Scientist: The target is the ATP synthase epsilon chain of Gluconacetobacter diazotrophicus: MMPIKVEIVSPEKVLFSRAVDMALIPGLEGDIAAMPDHAPMMLLLRGGVVELHQDGAVTDRFFVAGGFADMTETSCTILADQATALSDLSVEAAQARLAELEASYDKADKMNVPVLDLLMAKMQSARAEIEAAGGPAVQGA

The starting nanobody is: QLQLVESGGGLVQAGGSMRLSCAASRNVVLGYAGWHRQAPGKQRELVAKIVVRTISYADSVKGRFTISRDNTKNTVYLQMNSLKVEDTAVYYCAAFVPSENILYWGQGTQVTVSS

This is the structural model for those sequences.
Amino acid sequence: MMPIKVEIVSPEKVLFSRAVDMALIPGLEGDIAAMPDHAPMMLLLRGGVVELHQDGAVTDRFFVAGGFADMTETSCTILADQATALSDLSVEAAQARLAELEASYDKADKMNVPVLDLLMAKMQSARAEIEAAGGPAVQGA
Amino acid sequence: QLQLVESGGGLVQAGGSMRLSCAASRNVVLGYAGWHRQAPGKQRELVAKIVVRTISYADSVKGRFTISRDNTKNTVYLQMNSLKVEDTAVYYCAAFVPSENILYWGQGTQVTVSS
Repeated sequence: MMPIKVEIVSPEKVLFSRAVDMALIPGLEGDIAAMPDHAPMMLLLRGGVVELHQDGAVTDRFFVAGGFADMTETSCTILADQATALSDLSVEAAQARLAELEASYDKADKMNVPVLDLLMAKMQSARAEIEAAGGPAVQGA
Repeated sequence: QLQLVESGGGLVQAGGSMRLSCAASRNVVLGYAGWHRQAPGKQRELVAKIVVRTISYADSVKGRFTISRDNTKNTVYLQMNSLKVEDTAVYYCAAFVPSENILYWGQGTQVTVSS
């Protein structure tokens, strides 16, 4: 089976690079699989987990807070500021970040759509990070 | 908000050369920069891109076009050589800003190649 080369890069450096069978990627419109012979495409990513598969098993999971994916028939390059192994995530840090973002959203001018959209995207990413880190379930009322 | 402003387009004879520029309005780190084009009645298509350090081109322009970036000027360039009539299009700059998670587009610049 031909592998696909998956790279996760920041503007400064390569964060991860490996040939794998397939990667699941958190696209803005839904999860998408990067695999050999996939039609070329580019997409924006939401906050979520990049999941790498080799020989029928998951080999790695990385959280990204968003990003941009460039997929070809033989490669997938994910551009993100950071990629964090799930075991390195902090529920407490992600919860603090979400609380700060929610406060900013509550204070924001409701007519300033671009600022609200940015805050909503960051809040989505923080919620996804809490879930990826194994955060506690939301308690009932 | 980031603005991308394309310049350098115009009329050129087939076989000629032209350089397009795309200037970002703020000093930001660009993780993706690309040139796309749209001829009348056709869909917008990728021409050339830089993904961090990896450069790639559409098959139709390989060997004739060169994308480059000058980070000190926050500007992306497209050098177009050996121009053909089929290169006639509106050329758009696109750039992704990782810290904002936003893909920005310029307004476009017309390139017309006469026979």

Where do they meet?

Colleague: On target strands bearing Met42, Leu44, Phe68, Asp70 and Leu79, and a loop bearing Pro11. All three binder CDR loops take part, and numbering is sequential along each chain. Every structure and outcome here is computed, not measured.

Scientist: What happens in the first round, with R53K and P98R?

Colleague: The design ranks far lower, with no reliable placement. Binder Arg53 in CDR2 originally hydrogen-bonds to the target's Glu12 backbone, and Pro98 in CDR3 rests against target Pro11 and Leu79. Arginine may suit that nonpolar patch poorly.

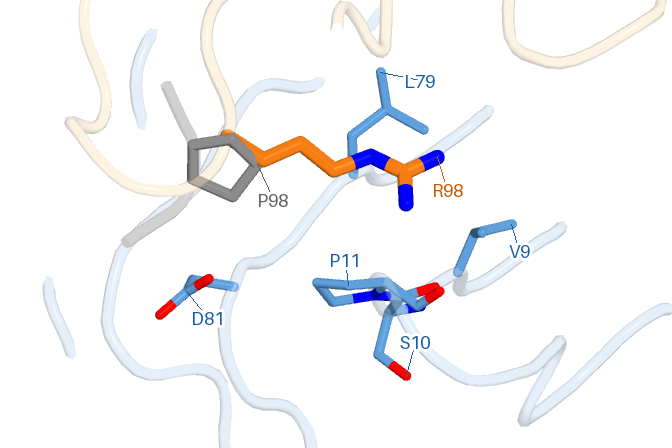
P98R near target Pro11 and Leu79, with the old side chain gray, the new orange and target residues blue. Only one of the repeated predictions is pictured each time, with dashes for its possible hydrogen bonds; the description keeps to bonds found in a majority of the models.

Scientist: And G31W with P98K?

Colleague: That ranks lower. In CDR1, Gly31 only grazes target Leu79, whereas tryptophan covers Ser10, Pro11 and Leu79 through Asp81. Binder Lys98 gains a salt bridge to target Asp81 but leaves Pro11 and Leu79, and binder Val29 loses Pro11 too. Those losses may outweigh the gains.

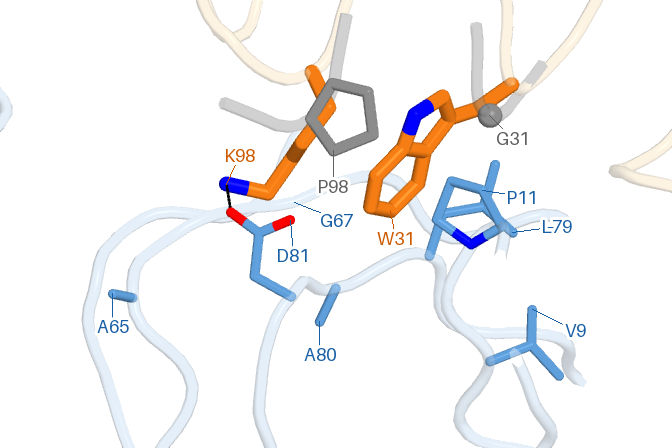
P98K and G31W near target Pro11, Leu79 and Asp81.

Scientist: What about Y32F and L103M?

Colleague: This pair ranks higher and becomes the working design. Binder residue 32 still meets target Met42 and Phe68, and 103 still meets Leu44 and Phe68, while binder Leu46 gains Met42. Shedding a hydroxyl may suit this greasy surface, though neither substitution is isolated.

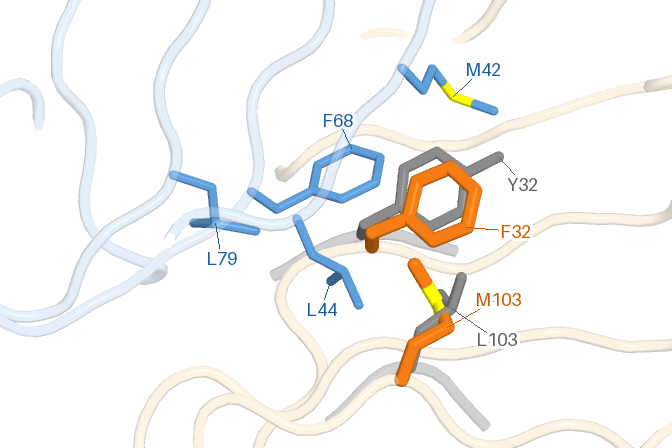
Y32F and L103M beside target Met42, Leu44 and Phe68.

Scientist: How do G31L, S56T and P98V fare?

Colleague: They rank higher, and all three carry forward. Binder Leu31 reaches target Val9, Ser10, Pro11 and Leu79, where glycine offers little. Val98 keeps proline's partners and adds target Ala80 and Asp81, while binder position 56 has no lasting contact either way. Better nonpolar filling plausibly offsets losses elsewhere, including binder Asn101's hydrogen bond to target Leu45.

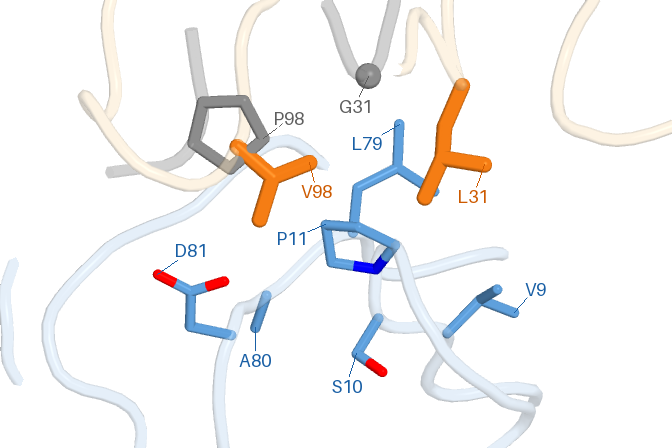
P98V and G31L among target Val9, Pro11, Leu79 and Ala80.

Scientist: Then R53D and N101S?

Colleague: The result ranks higher and is the new working design. Binder position 53 now lacks a stable contact as either arginine or aspartate. Ser101, like asparagine, lies against target Gly66 and hydrogen-bonds to the Gly67 backbone. The contacts don't explain the gain.

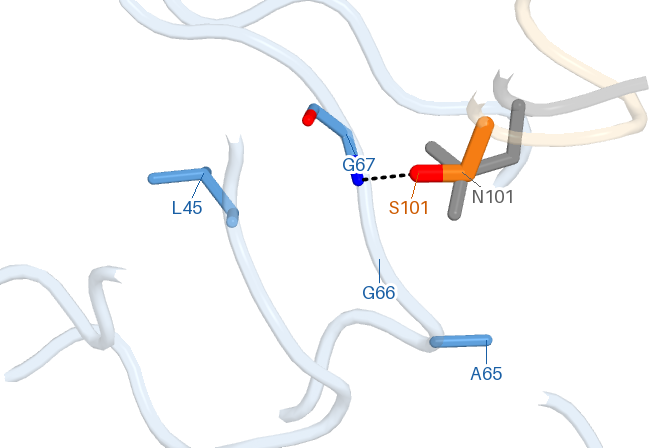
N101S beside target Gly66 and Gly67.

Scientist: What do K49Y and V51Q do?

Colleague: They rank far lower, leaving the binder's position uncertain. In the working design's CDR2, Lys49 touches target Met42 and forms a salt bridge with Asp70, while Val51 sits against Asp70 and Thr77. Tyrosine cannot supply that charge, which may matter.

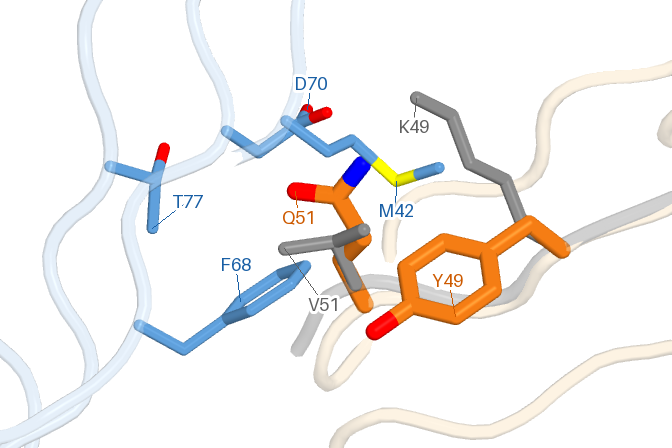
V51Q and K49Y, laid onto the earlier pose, near target Met42, Asp70 and Thr77.

Scientist: Suppose the round brings F32M, V51N and V98Y.

Colleague: It ranks far lower, and no dependable complex emerges. The binder loses an aromatic ring against target Phe68, turns polar beside Thr77, and puts a large ring where valine meets Pro11 and Leu79. Any of these could be responsible.

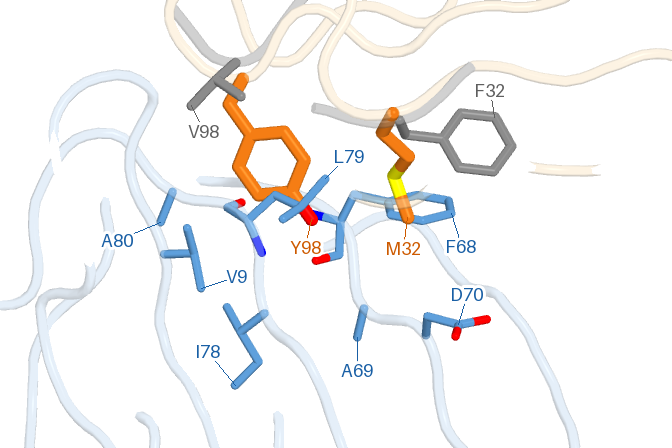
V98Y and F32M, laid onto the earlier pose, near target Phe68 and Leu79.

Scientist: And K49N, F96H and V98L?

Colleague: These rank far lower, without a trustworthy arrangement. Binder Phe96 in CDR3 normally spans target Leu44, Gly67, Phe68 and Leu79, where histidine may be too polar. The lost lysine charge and the larger leucine are also suspects.

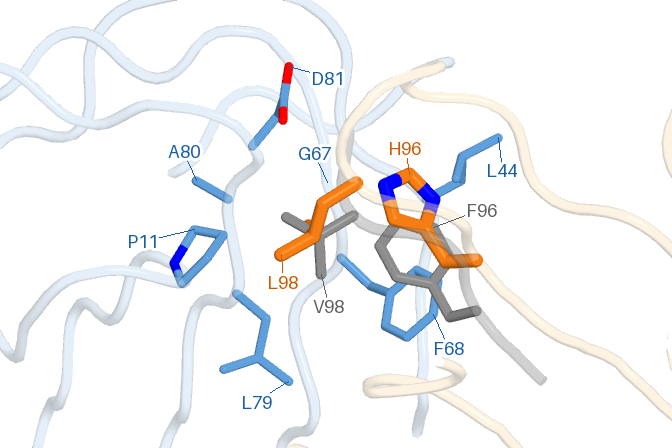
V98L and F96H near target Pro11, Leu44, Phe68 and Leu79.

Scientist: What of V29L, L31Y and F32M, all in CDR1?

Colleague: The trio ranks far lower. Binder Leu29 only brushes target Pro11, which valine contacts fully. Tyr31 hydrogen-bonds to that proline's backbone but gives up target Val9, Ser10 and Leu79, and Met32 trades target Met42 for Leu79. The new bond seemingly cannot repay the lost packing.

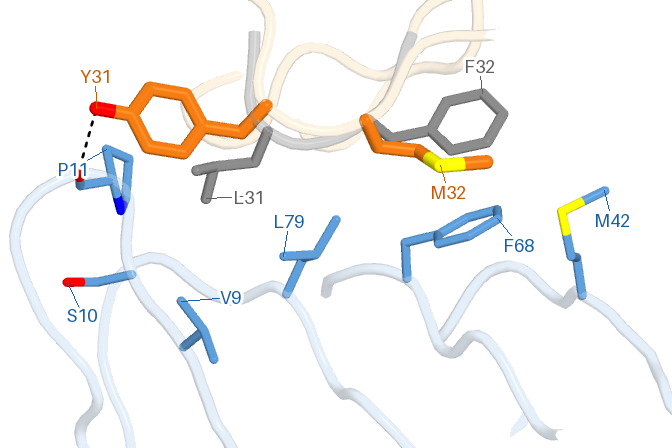
L31Y and F32M near target Pro11, Met42 and Leu79.

Scientist: How about V51K with S101Q?

Colleague: That variant ranks far lower and cannot be placed with confidence. Lysine near target Asp70 might look attractive, but it replaces a compact valine beside the binder's own positive Lys49. Glutamine may also crowd target Gly66 and Gly67, where serine fits.

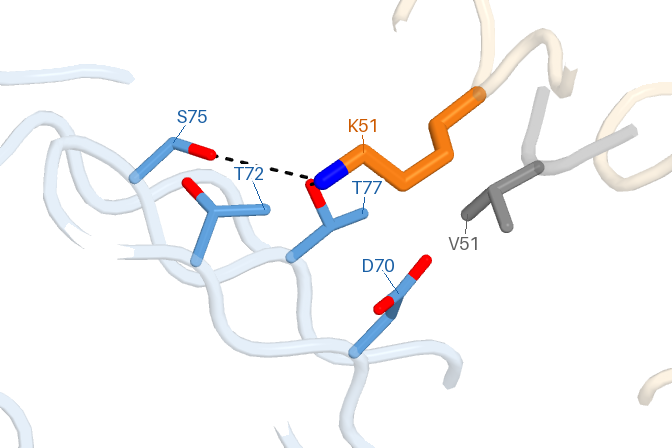
V51K near target Asp70 and Thr77.

Scientist: Where do K49N and F96T land?

Colleague: Far lower in rank, with the docking unresolved. Asparagine removes the charge facing target Asp70, and threonine probably cannot cover Leu44, Phe68 and Leu79 as phenylalanine does. Their effects can't be separated.

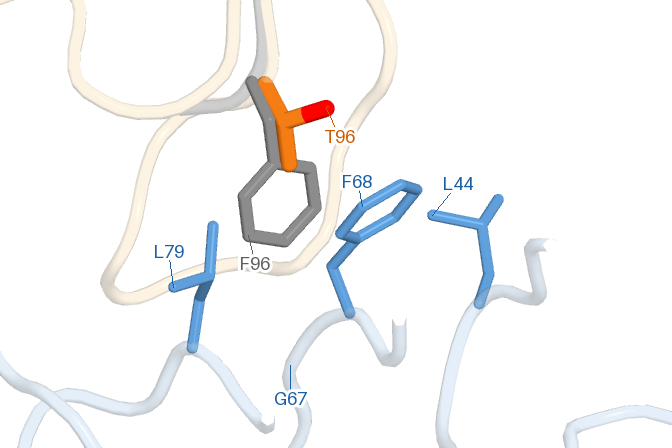
F96T, laid onto the earlier pose, near target Leu44, Phe68 and Leu79.

Scientist: And a round with K49R and S99T?

Colleague: It ranks lower. Binder Arg49 retains lysine's contact with target Met42 and the Asp70 salt bridge. Thr99 skims target Pro11 and Asp81, where serine skims just Asp81. The contacts offer no clear cause, though arginine's broader tip might fit less well.

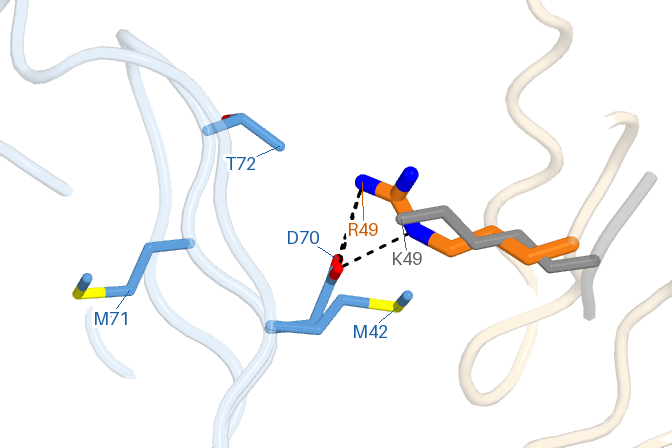
K49R beside target Met42 and Asp70.

Scientist: What follows from F96Y and S101K?

Colleague: A far lower ranking. Binder Tyr96 keeps phenylalanine's contacts and hydrogen-bonds to the target's Gly67 backbone. Lys101 loses serine's bond to that backbone but forms a salt bridge with target Asp81. Burying a hydroxyl or replacing the small serine may cost more than these bonds return.

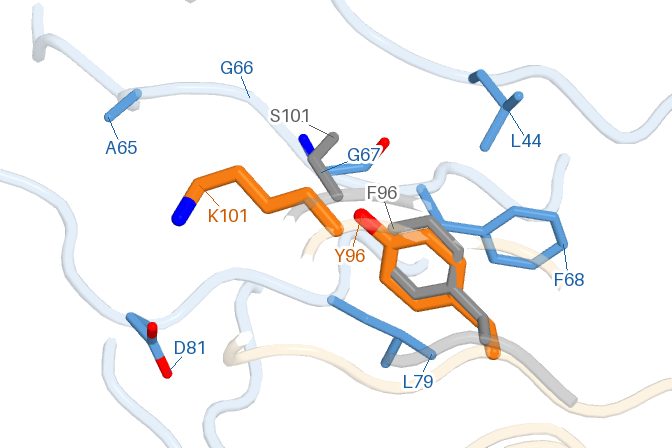
F96Y and S101K near target Gly67, Phe68 and Asp81.

Scientist: Take K49V, V52K and V98Y.

Colleague: Together they rank far lower, and the geometry is unsettled. The charge facing target Asp70 disappears, lysine replaces a valine touching target Val9, and tyrosine may be too bulky near Leu79. Each is a plausible liability.

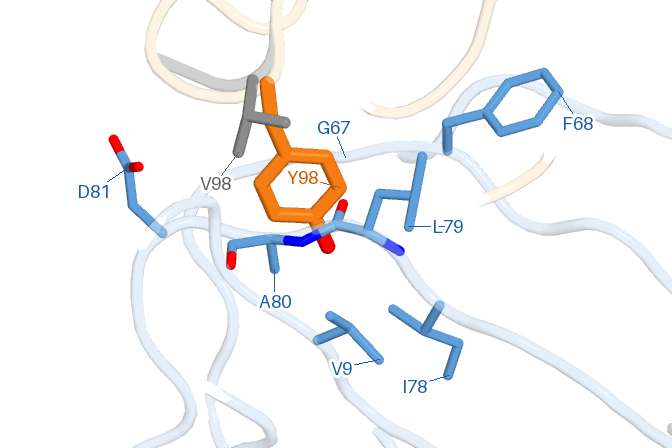
V98Y, laid onto the earlier pose, near target Leu79, Ala80 and Asp81.

Scientist: What about F32L and F96I?

Colleague: Those substitutions rank far lower. Binder Leu32 keeps target Met42 and Phe68 and adds Leu79, but Ile96 loses target Leu44 and Gly67. Binder Val98 and Ser101 also slip off target Pro11 and Gly66, respectively. Ring shape seems to matter beyond hydrophobicity.

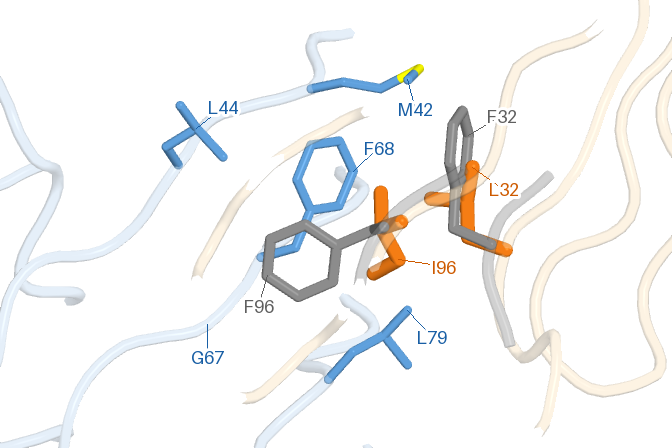
F96I and F32L near target Met42, Leu44, Phe68 and Leu79.

Scientist: Which design is best overall?

Colleague: The working design from round five, carrying G31L, Y32F, R53D, S56T, P98V, N101S and L103M. It ranks far higher than the start, with a confidently predicted interface: QLQLVESGGGLVQAGGSMRLSCAASRNVVLLFAGWHRQAPGKQRELVAKIVVDTITYADSVKGRFTISRDNTKNTVYLQMNSLKVEDTAVYYCAAFVVSESIMYWGQGTQVTVSS

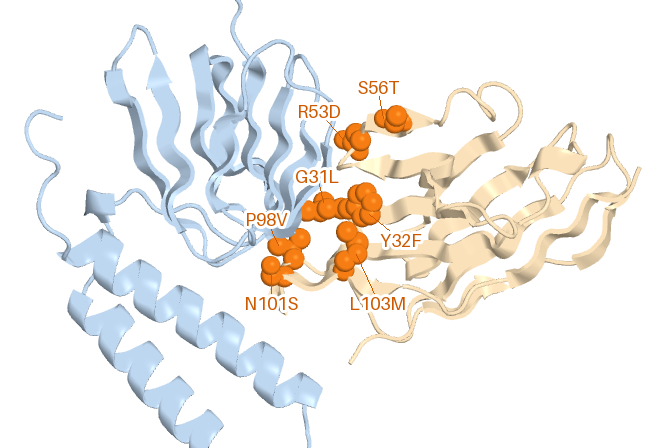
The final complex, with the target pale blue, the binder pale orange and changed side chains as orange spheres.

Scientist: So what does this target want from a binder?

Colleague: The predictions favor phenylalanines at binder positions 32 and 96, over the hydrophobic surface around target Phe68, with Met103 alongside. Around target Pro11, Val9 and Leu79, they favor modest aliphatic side chains: binder Val29, Leu31, Val52 and Val98. They also favor binder Lys49 and compact Val51 at target Asp70, and a small hydrogen-bonding residue at 101 facing the target's Gly67 backbone.

They disfavor designs with large aromatics at binder position 31, bulk or positive charge at 98, polar residues at 51, long side chains at 101, or replacements for Lys49 and the two phenylalanines. Since substitutions always come in groups here, each preference is an inference.